# Fitting a helical minibinder to a NUDIX hydrolase

A histidine on a surface loop marks one end of the binding site on this NUDIX hydrolase from a Flavobacteriales bacterium. From there the site runs across strands bearing aromatic side chains to a helical stretch with charged residues. All structures and effects on binding described here are a prediction model's presumably sensible guesses, and none has been measured.

Target sequence: MSQKYKVYINNQLKVVGENWKFFKSKYLLVKAAGGIVYNANNELLMIYRNNKWDLPKGKIEKGETPKQCALREVEEETGVKKLKILDNVCEKTYHTYKENGKDILKKTYWYRMYTDWNGHLTPQSNEGINIACWVNKSNQKEKIANSFNNIKDLFVNETV

Starting minibinder, 84 residues: DPLFDAYQLLRGYLTPEEDNRASQLLADLMEVEQKAREENGESGEFNPAQRAKAERLTKGITAILTVVALAVASGTRKRRPSRR

Computed backbone of the complex, before any changes:
């Protein structure tokens, strides 16, 4: 059974199956990692960037594992502390964009995390992050619905 | 945007809970404004539902900032160390 990959191009879903290797070859692959972070009150860490709700993430640096990157980037972008990864199994998303005339395919590794830290968030404004906040459970559905479609995919199976 | 500027000015005095609530309301207001620009042309004029939501969000943000501003003016609240 051939594997299928969900790729978001201009926020629109494209499913790539048997031609995955050929599809990838058309792009410069960039790897990123980020966090799906809950606090002690079951609030979700979100950022508001580029007129969309998003989760904290960034590019993996040389010598860095995806897990190391996820922890670093979540802290850097939001100021959150005492992060713990809940599961070594991560979710992966793919989306494309153009940067400096190059067609980029970004593969993002997403780790579920927890913190009991209750300090002041500090959004990284010099990276275009306007707001970082803890979104309470009753508002999470709305914020996720107002995020990019690859972010929505991270919560599709969260009925349990 | 005067409301965002007021928030940034007072941010160092907010508790984590106040900051979380104010920032979330402000982001929601930014989102309503962006949606109005997308749906109603470059002018960004609100339809009635968008206007009602923007007014509620503005009132919520202003309420938080007013309480904090009064506490600062009376000397009963101190600035937290700020970053950059």
């Amino acid at each position: 059974m051939s594997q299928k990959y969900k790729v978001y191009i201009n926020n629109q879903l494209k499913v790539v199956g048997e031609n995955w290797k050929f599809f990838k070859s058309k792009y410069l692959l960039v790897k990123a990692a980020g966090g799906i972070v809950y606090n002690a009150n079951n609030e979700l860490l979100m950022i508001y960037r580029n007129n969309k709700w998003d989760l904290p993430k960034g590019k993996i640096e040389k010598g860095e594992t995806p897990k190391q990157c996820a922890l670093r980037e979540v802290e850097e972008e939001t100021g959150v502390k005492k992060l713990k990864i809940l599961d070594n199994v991560c979710e992966k998303t793919y989306h494309t964009y153009k940067e400096n005339g190059k067609d980029i395919l970004k593969k993002t590794y997403w780790y579920r995390m927890y913190t009991d830290w209750n300090g002041h968030l500090t959004p990284q404004s010099n990276e275009g992050i306007n707001i970082a906040c803890w979104v309470n459970k009753s508002n999470q559905k709305e914020k996720i619905a107002n995020s990019f479609n690859n972010i929505k995919d991270l919560f599709v199976n969260e009925t349990v | 945007d005067p409301l965002f500027d007021a928030y940034q000015l007072l941010r160092g005095y907010l508790t984590p809970e106040e900051d979380n609530r104010a920032s979330q309301l402000l982001a929601d207001l930014m989102e309503v404004e962006q949606k109005a620009r997308e749906e109603n042309g470059e002018s960004g004029e609100f339809n009635p539902a968008q206007r009602a939501k923007a007014e509620r969000l503005t009132k919520g943000i202003t309420a938080i900032l007013t309480v904090v501003a009064l506490a600062v003016a009376s000397g009963t609240r101190k600035r937290r160390p700020s970053r950059r």

The binder lays its second helix along the site, with further contacts from its first and third helices and its tail. Each mutant is made from, and compared with, the working design, meaning the best sequence so far. Replacements always refer to the binder.

## Around the target's His120 loop

The first mutant, p.Arg83Val, ranks about level with the start. In the binder's tail, Arg83 only grazes target Thr122, whereas valine rests against target Trp117. Meanwhile binder Arg80 loses its hydrogen bond to target His120. Gain and loss may cancel, and the replacement is not kept.

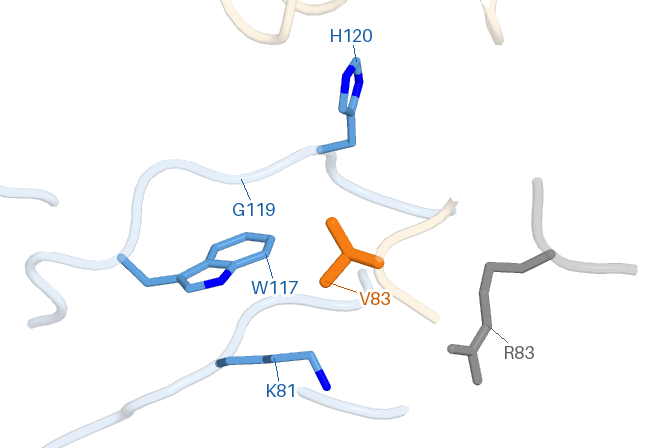
The p.Arg83Val site, with the old side chain in gray, the new one in orange, and target Lys81, Trp117, Gly119 and His120 in blue. Throughout, dashed lines are the polar contacts of just the one model drawn; a bond that most other predictions lack is treated as absent in the text.

With p.Asp19Arg and p.Ser23Ile together, the modelled interface deteriorates sharply. On the binder's second helix, Asp19 normally hydrogen-bonds to target His120, and Ser23 lies against target Ile131. The mutant cannot be placed reliably on the target. Charge reversal at one position or crowding at the other could be responsible.

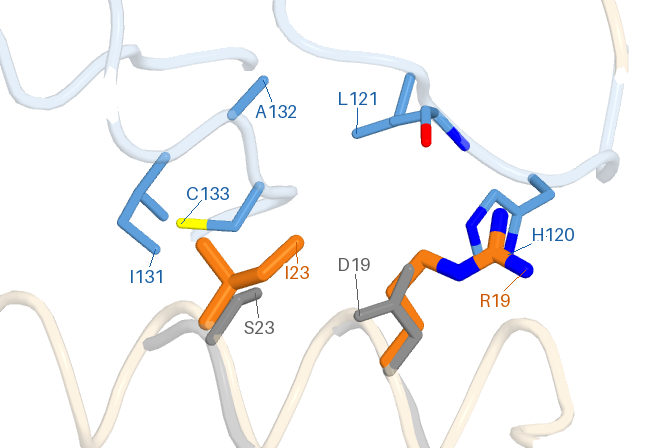
The p.Asp19Arg and p.Ser23Ile replacements, overlaid on the earlier pose beside target His120, Leu121 and Ile131.

The replacement p.Arg84Lys is predicted to be tolerated, without benefit. The binder's terminal arginine has no lasting partner, while lysine brings its positive charge near target Lys81. The hydrogen bond from binder Asp19 to target His120 also disappears. Neither change shifts the ranking appreciably, and Arg84 stays.

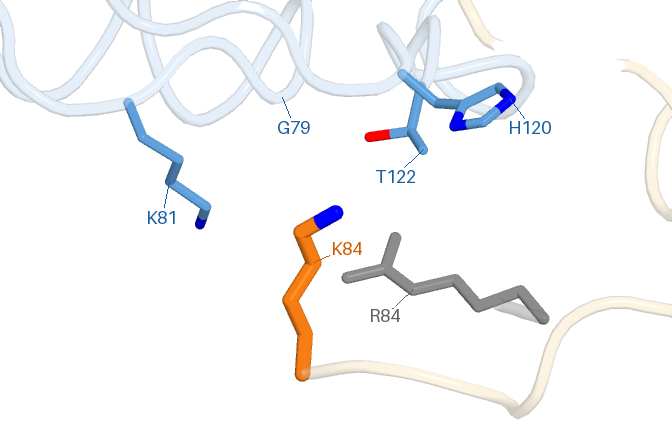
The p.Arg84Lys site with target Gly79, Lys81, His120 and Thr122.

In the first helix, p.Arg11His ranks worse. Binder Arg11 hydrogen-bonds to the backbone of target Leu121. Histidine keeps that bond, adds hydrogen bonding to target His120, and touches both that residue and target Thr122. However, binder Pro16 loses its contact with target His120, and binder Arg80 loses its hydrogen bond to it. The new contacts may come at the expense of a better arrangement around this loop.

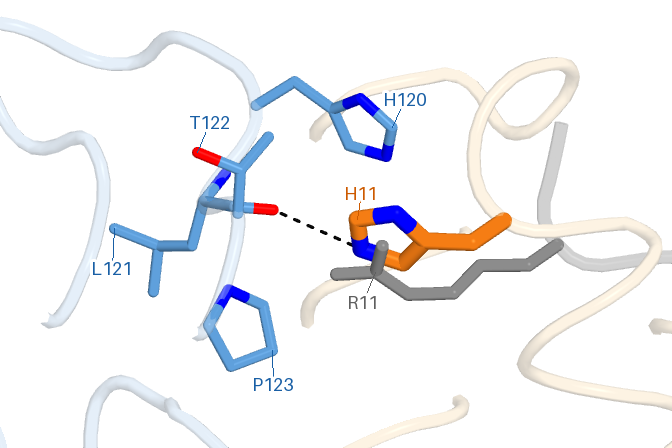
The p.Arg11His replacement beside target His120, Leu121, Thr122 and Pro123.

## The second helix and the target's strands

Combining p.Asp19Glu with p.Ala27Arg is predicted to be severely damaging. Binder Ala27 sits against target Tyr48, Trp53 and Ile131, where a long, charged arginine would plausibly struggle to fit. Glutamate keeps the charge of binder Asp19 but lengthens its reach toward target His120. No dependable pose emerges, and the two effects cannot be separated.

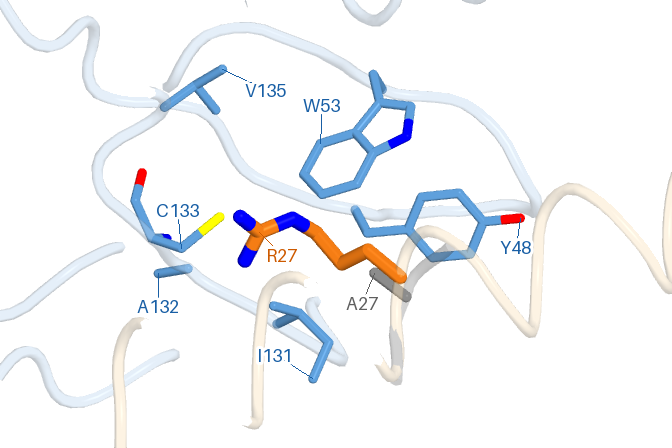
The p.Ala27Arg replacement, overlaid on the earlier pose among target Tyr48, Trp53 and Ile131.

The mutant carrying p.Leu14Gln and p.Asn20Leu ranks far worse. Binder Leu14, in the loop between the first two helices, only brushes target His120. Binder Asn20 lies against target Trp134 and hydrogen-bonds to its backbone, which a leucine side chain cannot do. That loss is a plausible cause, although both positions change and the mutant's placement is uncertain.

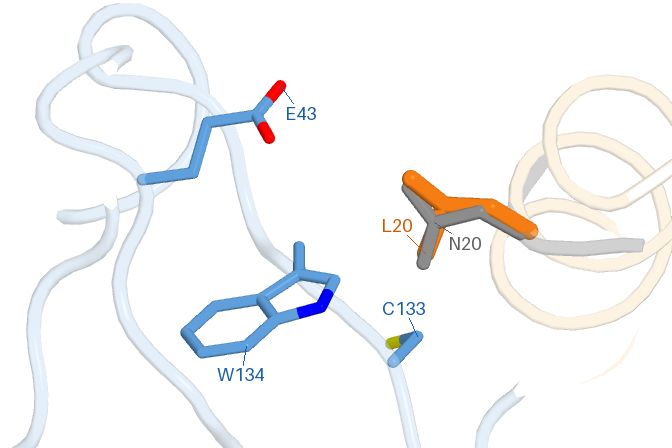
The p.Asn20Leu replacement, overlaid on the earlier pose near target Glu43, Cys133 and Trp134.

The ranking is essentially unchanged by p.Leu26Ala. Both leucine and alanine make only glancing contact with target Ile131, suggesting that bulk here adds little. Binder Met30 gains a contact with target Asn130, while binder Ser23 loses its own with target Ile131. The working design keeps Leu26.

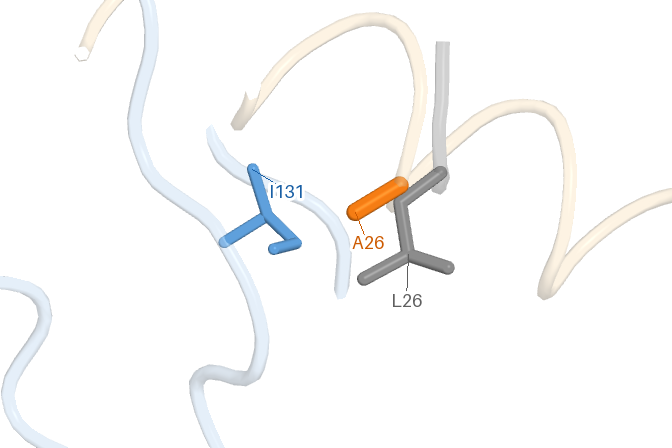
The p.Leu26Ala replacement next to target Ile131.

## Between target His120 and Trp134

The modelled interface deteriorates with p.Arg11Glu and p.Asp19Thr. The original binder residues hydrogen-bond to the target's Leu121 backbone and His120, respectively. Glutamate cannot stand in for arginine as a hydrogen-bond donor, and threonine lacks aspartate's charge and reach. Either might loosen the hold on the loop, but there is no trustworthy pose to inspect.

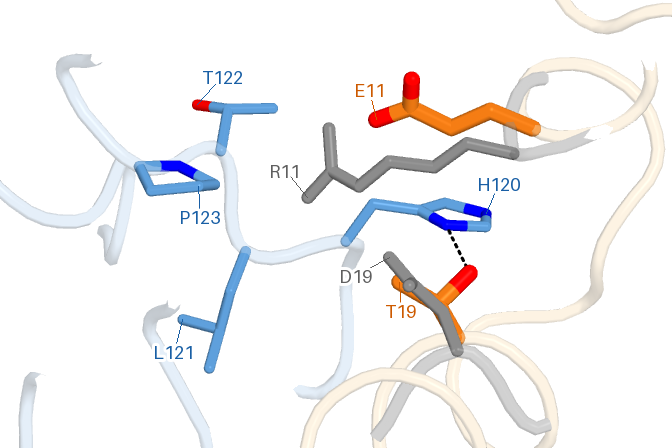
The p.Arg11Glu and p.Asp19Thr replacements with target residues His120 through Pro123.

On its own, p.Asn20Met is predicted to be highly damaging. Methionine is longer than asparagine and lacks the amide that bonds to the backbone of target Trp134, and the mutant finds no convincing placement. Since nothing else changes, the result suggests that this spot needs a compact polar group, despite the aromatic neighbour.

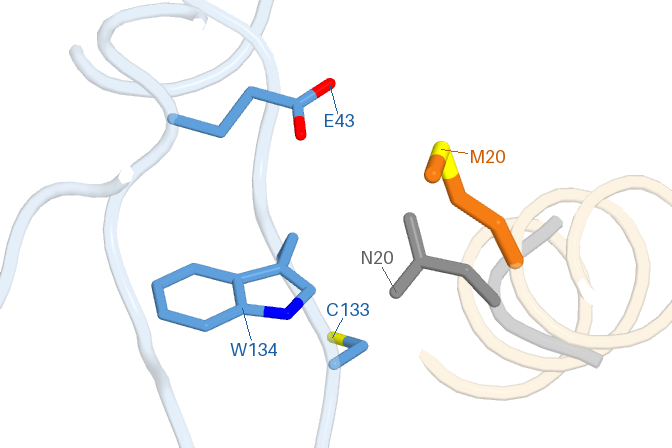
The p.Asn20Met replacement near target Glu43, Cys133 and Trp134.

At the start of the second helix, p.Pro16Tyr ranks worse. Proline nestles against target Gly119 and His120, whereas the larger tyrosine lies against target Trp134. Farther along, binder Glu31 loses its hydrogen bond to target Trp53. The new aromatic contact apparently fails to repay these losses.

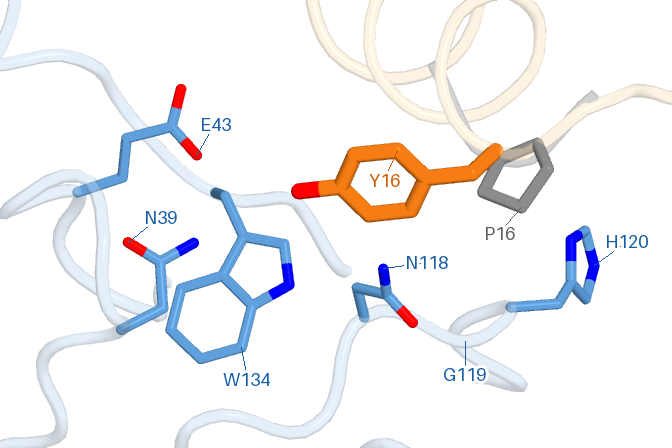
The p.Pro16Tyr replacement with target Gly119, His120 and Trp134.

## Target Tyr48, Trp53 and the Asn51 loop

With p.Ala27Gly, the modelled interface improves. Alanine's methyl group presses against target Tyr48, Trp53 and Ile131, while glycine scarcely reaches them. Less contact does not itself explain a gain, and glycine usually costs helix stability. One possibility is that removing the methyl lets the helix settle more comfortably against these bulky residues. This mutant becomes the working design.

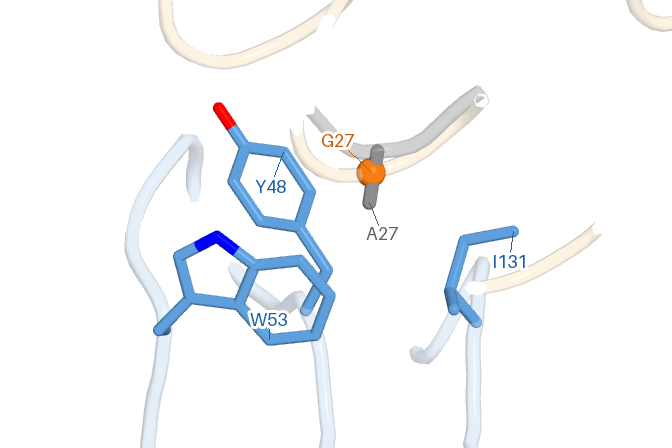
The p.Ala27Gly site facing target Tyr48, Trp53 and Ile131.

On that background, p.Arg37Pro is predicted to be damaging. Binder Arg37 only skims target Asn51, and proline has no persistent target contact. With so little contact lost, the likelier cause lies within the binder: proline lacks a backbone amide hydrogen and may distort the second helix.

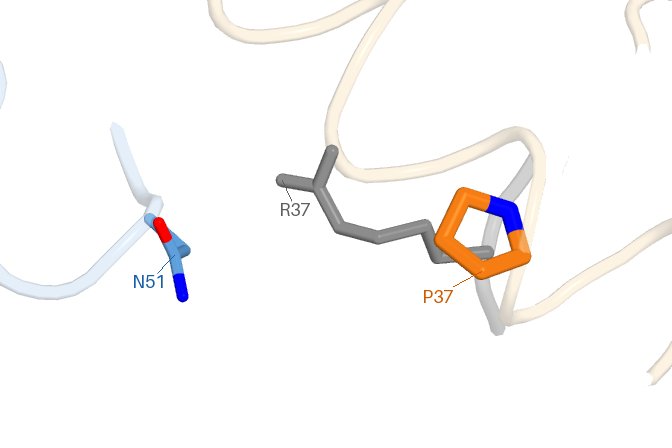
The p.Arg37Pro replacement near target Asn51.

## From target Trp134 to Glu142 and Lys143

Together, p.Asn20Met and p.Gln24Met rank far worse. In the working design, binder Asn20 touches target Cys133 and Trp134 and bonds to the latter's backbone. Binder Gln24 lies against target Cys133, Val135 and Lys143, hydrogen-bonding to the lysine. Both amides are now gone, and the pose is unresolved. Methionine at position 20 fares very poorly alone, so this says little about position 24.

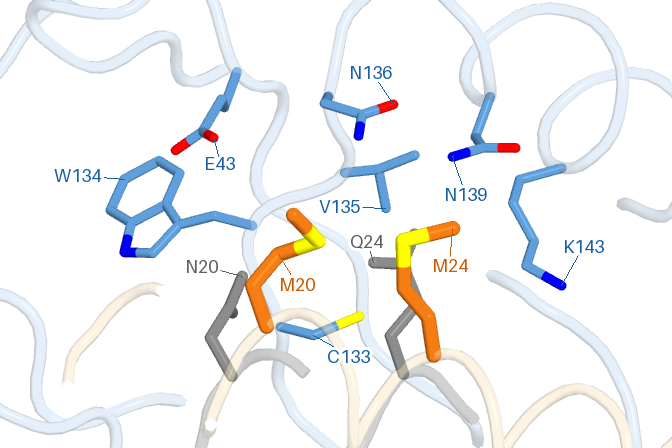
The p.Asn20Met and p.Gln24Met replacements with target Cys133, Trp134, Val135 and Lys143.

The single replacement p.Asn20Leu makes the modelled interface deteriorate steeply. Leucine is close to asparagine in size, but its side chain cannot bond to the backbone of target Trp134, and no reliable pose results. Taken with methionine, this points to lost hydrogen bonding more than to excess length.

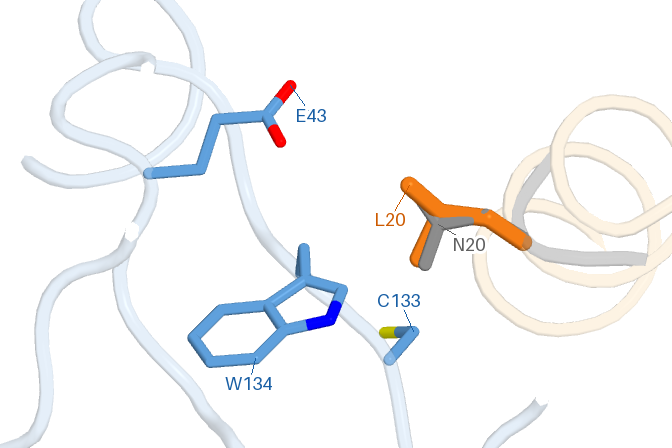
An overlay of p.Asn20Leu on the earlier pose, with target Glu43, Cys133 and Trp134.

The mutant p.Asp28Ile is predicted to be very damaging. Binder Asp28 forms a salt bridge with target Lys143, and with isoleucine the binder's position becomes uncertain. A branched hydrocarbon offers the lysine no countercharge, which probably accounts for much of the drop.

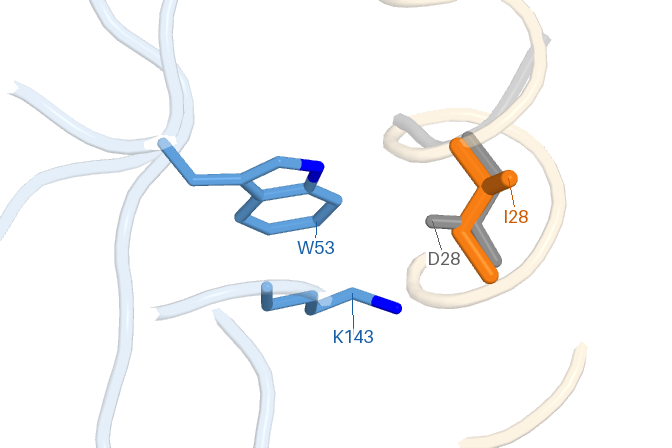
The p.Asp28Ile replacement, overlaid on the earlier pose beside target Trp53 and Lys143.

Pairing p.Arg37Gln with p.Lys53Glu ranks much worse. Binder Lys53 reaches from the third helix to form a salt bridge with target Glu142, while binder Arg37 has just its faint contact with target Asn51. Neither new residue holds a steady contact. Turning a charge attraction into a possible repulsion is the likelier cause, though no mutant isolates it.

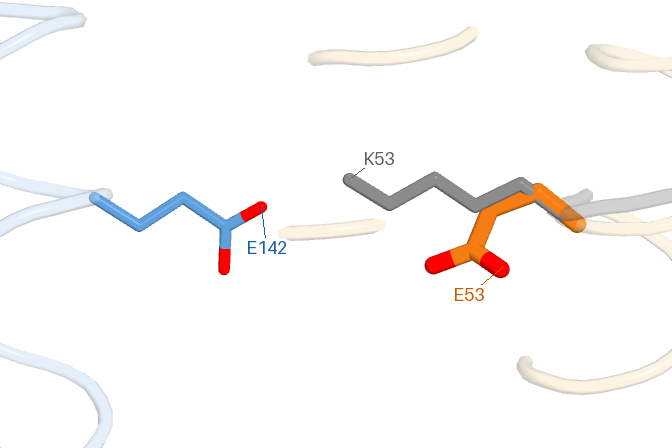
The p.Lys53Glu replacement and target Glu142.

## Target Ile131 and the Gly119–His120 loop

The replacement p.Ser23Ala is predicted to be advantageous. Alanine rests against target Ile131 just as serine does, although binder Asp19 loses its hydrogen bond to target His120. A methyl group probably suits the nonpolar isoleucine better than a hydroxyl does, and alanine also favors helix formation. Ala23 joins Gly27 in the working design.

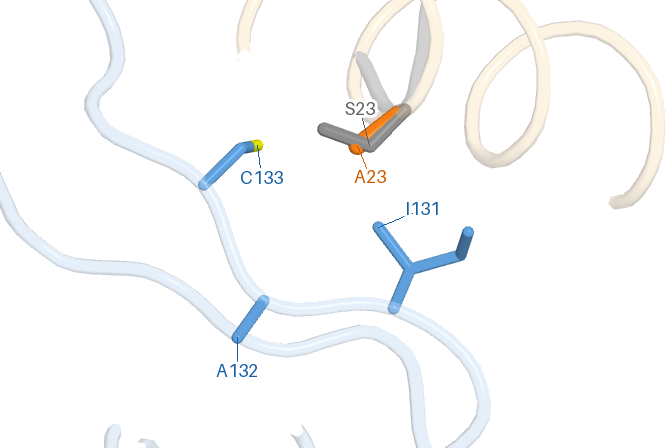
The p.Ser23Ala replacement beside target Ile131, Ala132 and Cys133.

The mutant with p.Leu14Met and p.Pro16Val ranks better. In the working design, the backbone of binder Leu14 hydrogen-bonds to target His120, which Met14 merely brushes. Valine preserves proline's contacts with target Gly119 and His120. Elsewhere, binder Asp19 regains its bond to target His120, and binder Asp28 gains one to target Trp53. A small shift of the helix could explain this, but neither replacement can be credited alone. Both are carried forward.

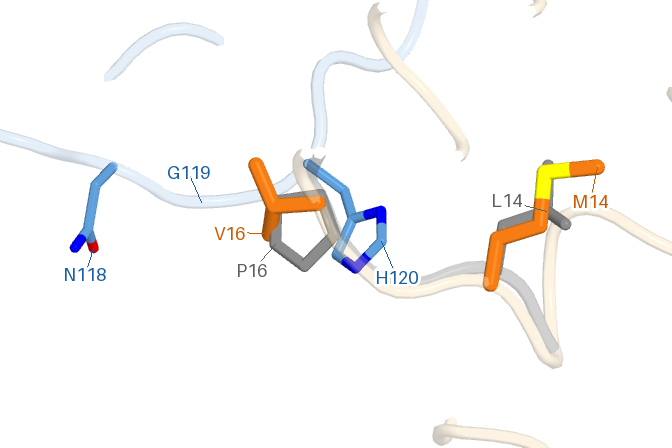
The p.Leu14Met and p.Pro16Val replacements with target Asn118, Gly119 and His120.

## The interface as a whole

The best design combines p.Leu14Met, p.Pro16Val, p.Ser23Ala and p.Ala27Gly. It ranks far better than the start, and its interface is predicted with confidence.

Final sequence: DPLFDAYQLLRGYMTVEEDNRAAQLLGDLMEVEQKAREENGESGEFNPAQRAKAERLTKGITAILTVVALAVASGTRKRRPSRR

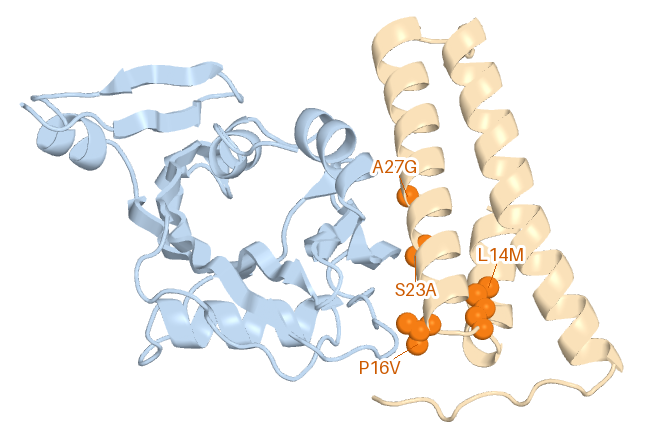
The final complex, with the target in pale blue, the binder in pale orange and side chains that differ from the start as orange spheres.

The predictions favor a helix that presents small residues to the target's strands, with polar anchors on either side. On the binder, that means alanine at position 23 and glycine at 27, facing the patch formed by target Ile131, Tyr48 and Trp53. The best-supported anchors are binder Asn20, bonded to the backbone of target Trp134, and binder Asp28, paired with target Lys143. Binder Lys53 opposite target Glu142 and binder Asp19 beside target His120 also appear worth keeping, though that evidence comes from double mutants.

At the target's histidine loop, the predictions favor binder Arg11 and a compact residue such as valine or proline at position 16. Binder Gln24, Met30 and Glu31 extend the modelled interface across target Cys133, Tyr48 and Asn146, but none is tested alone. The replacements tried at binder positions 26, 83 and 84 make little difference. The predictions argue against hydrophobic substitutes for the polar anchors, tyrosine at 16 and proline at 37 and, less directly, against reversed interface charges or bulky side chains at 23 and 27.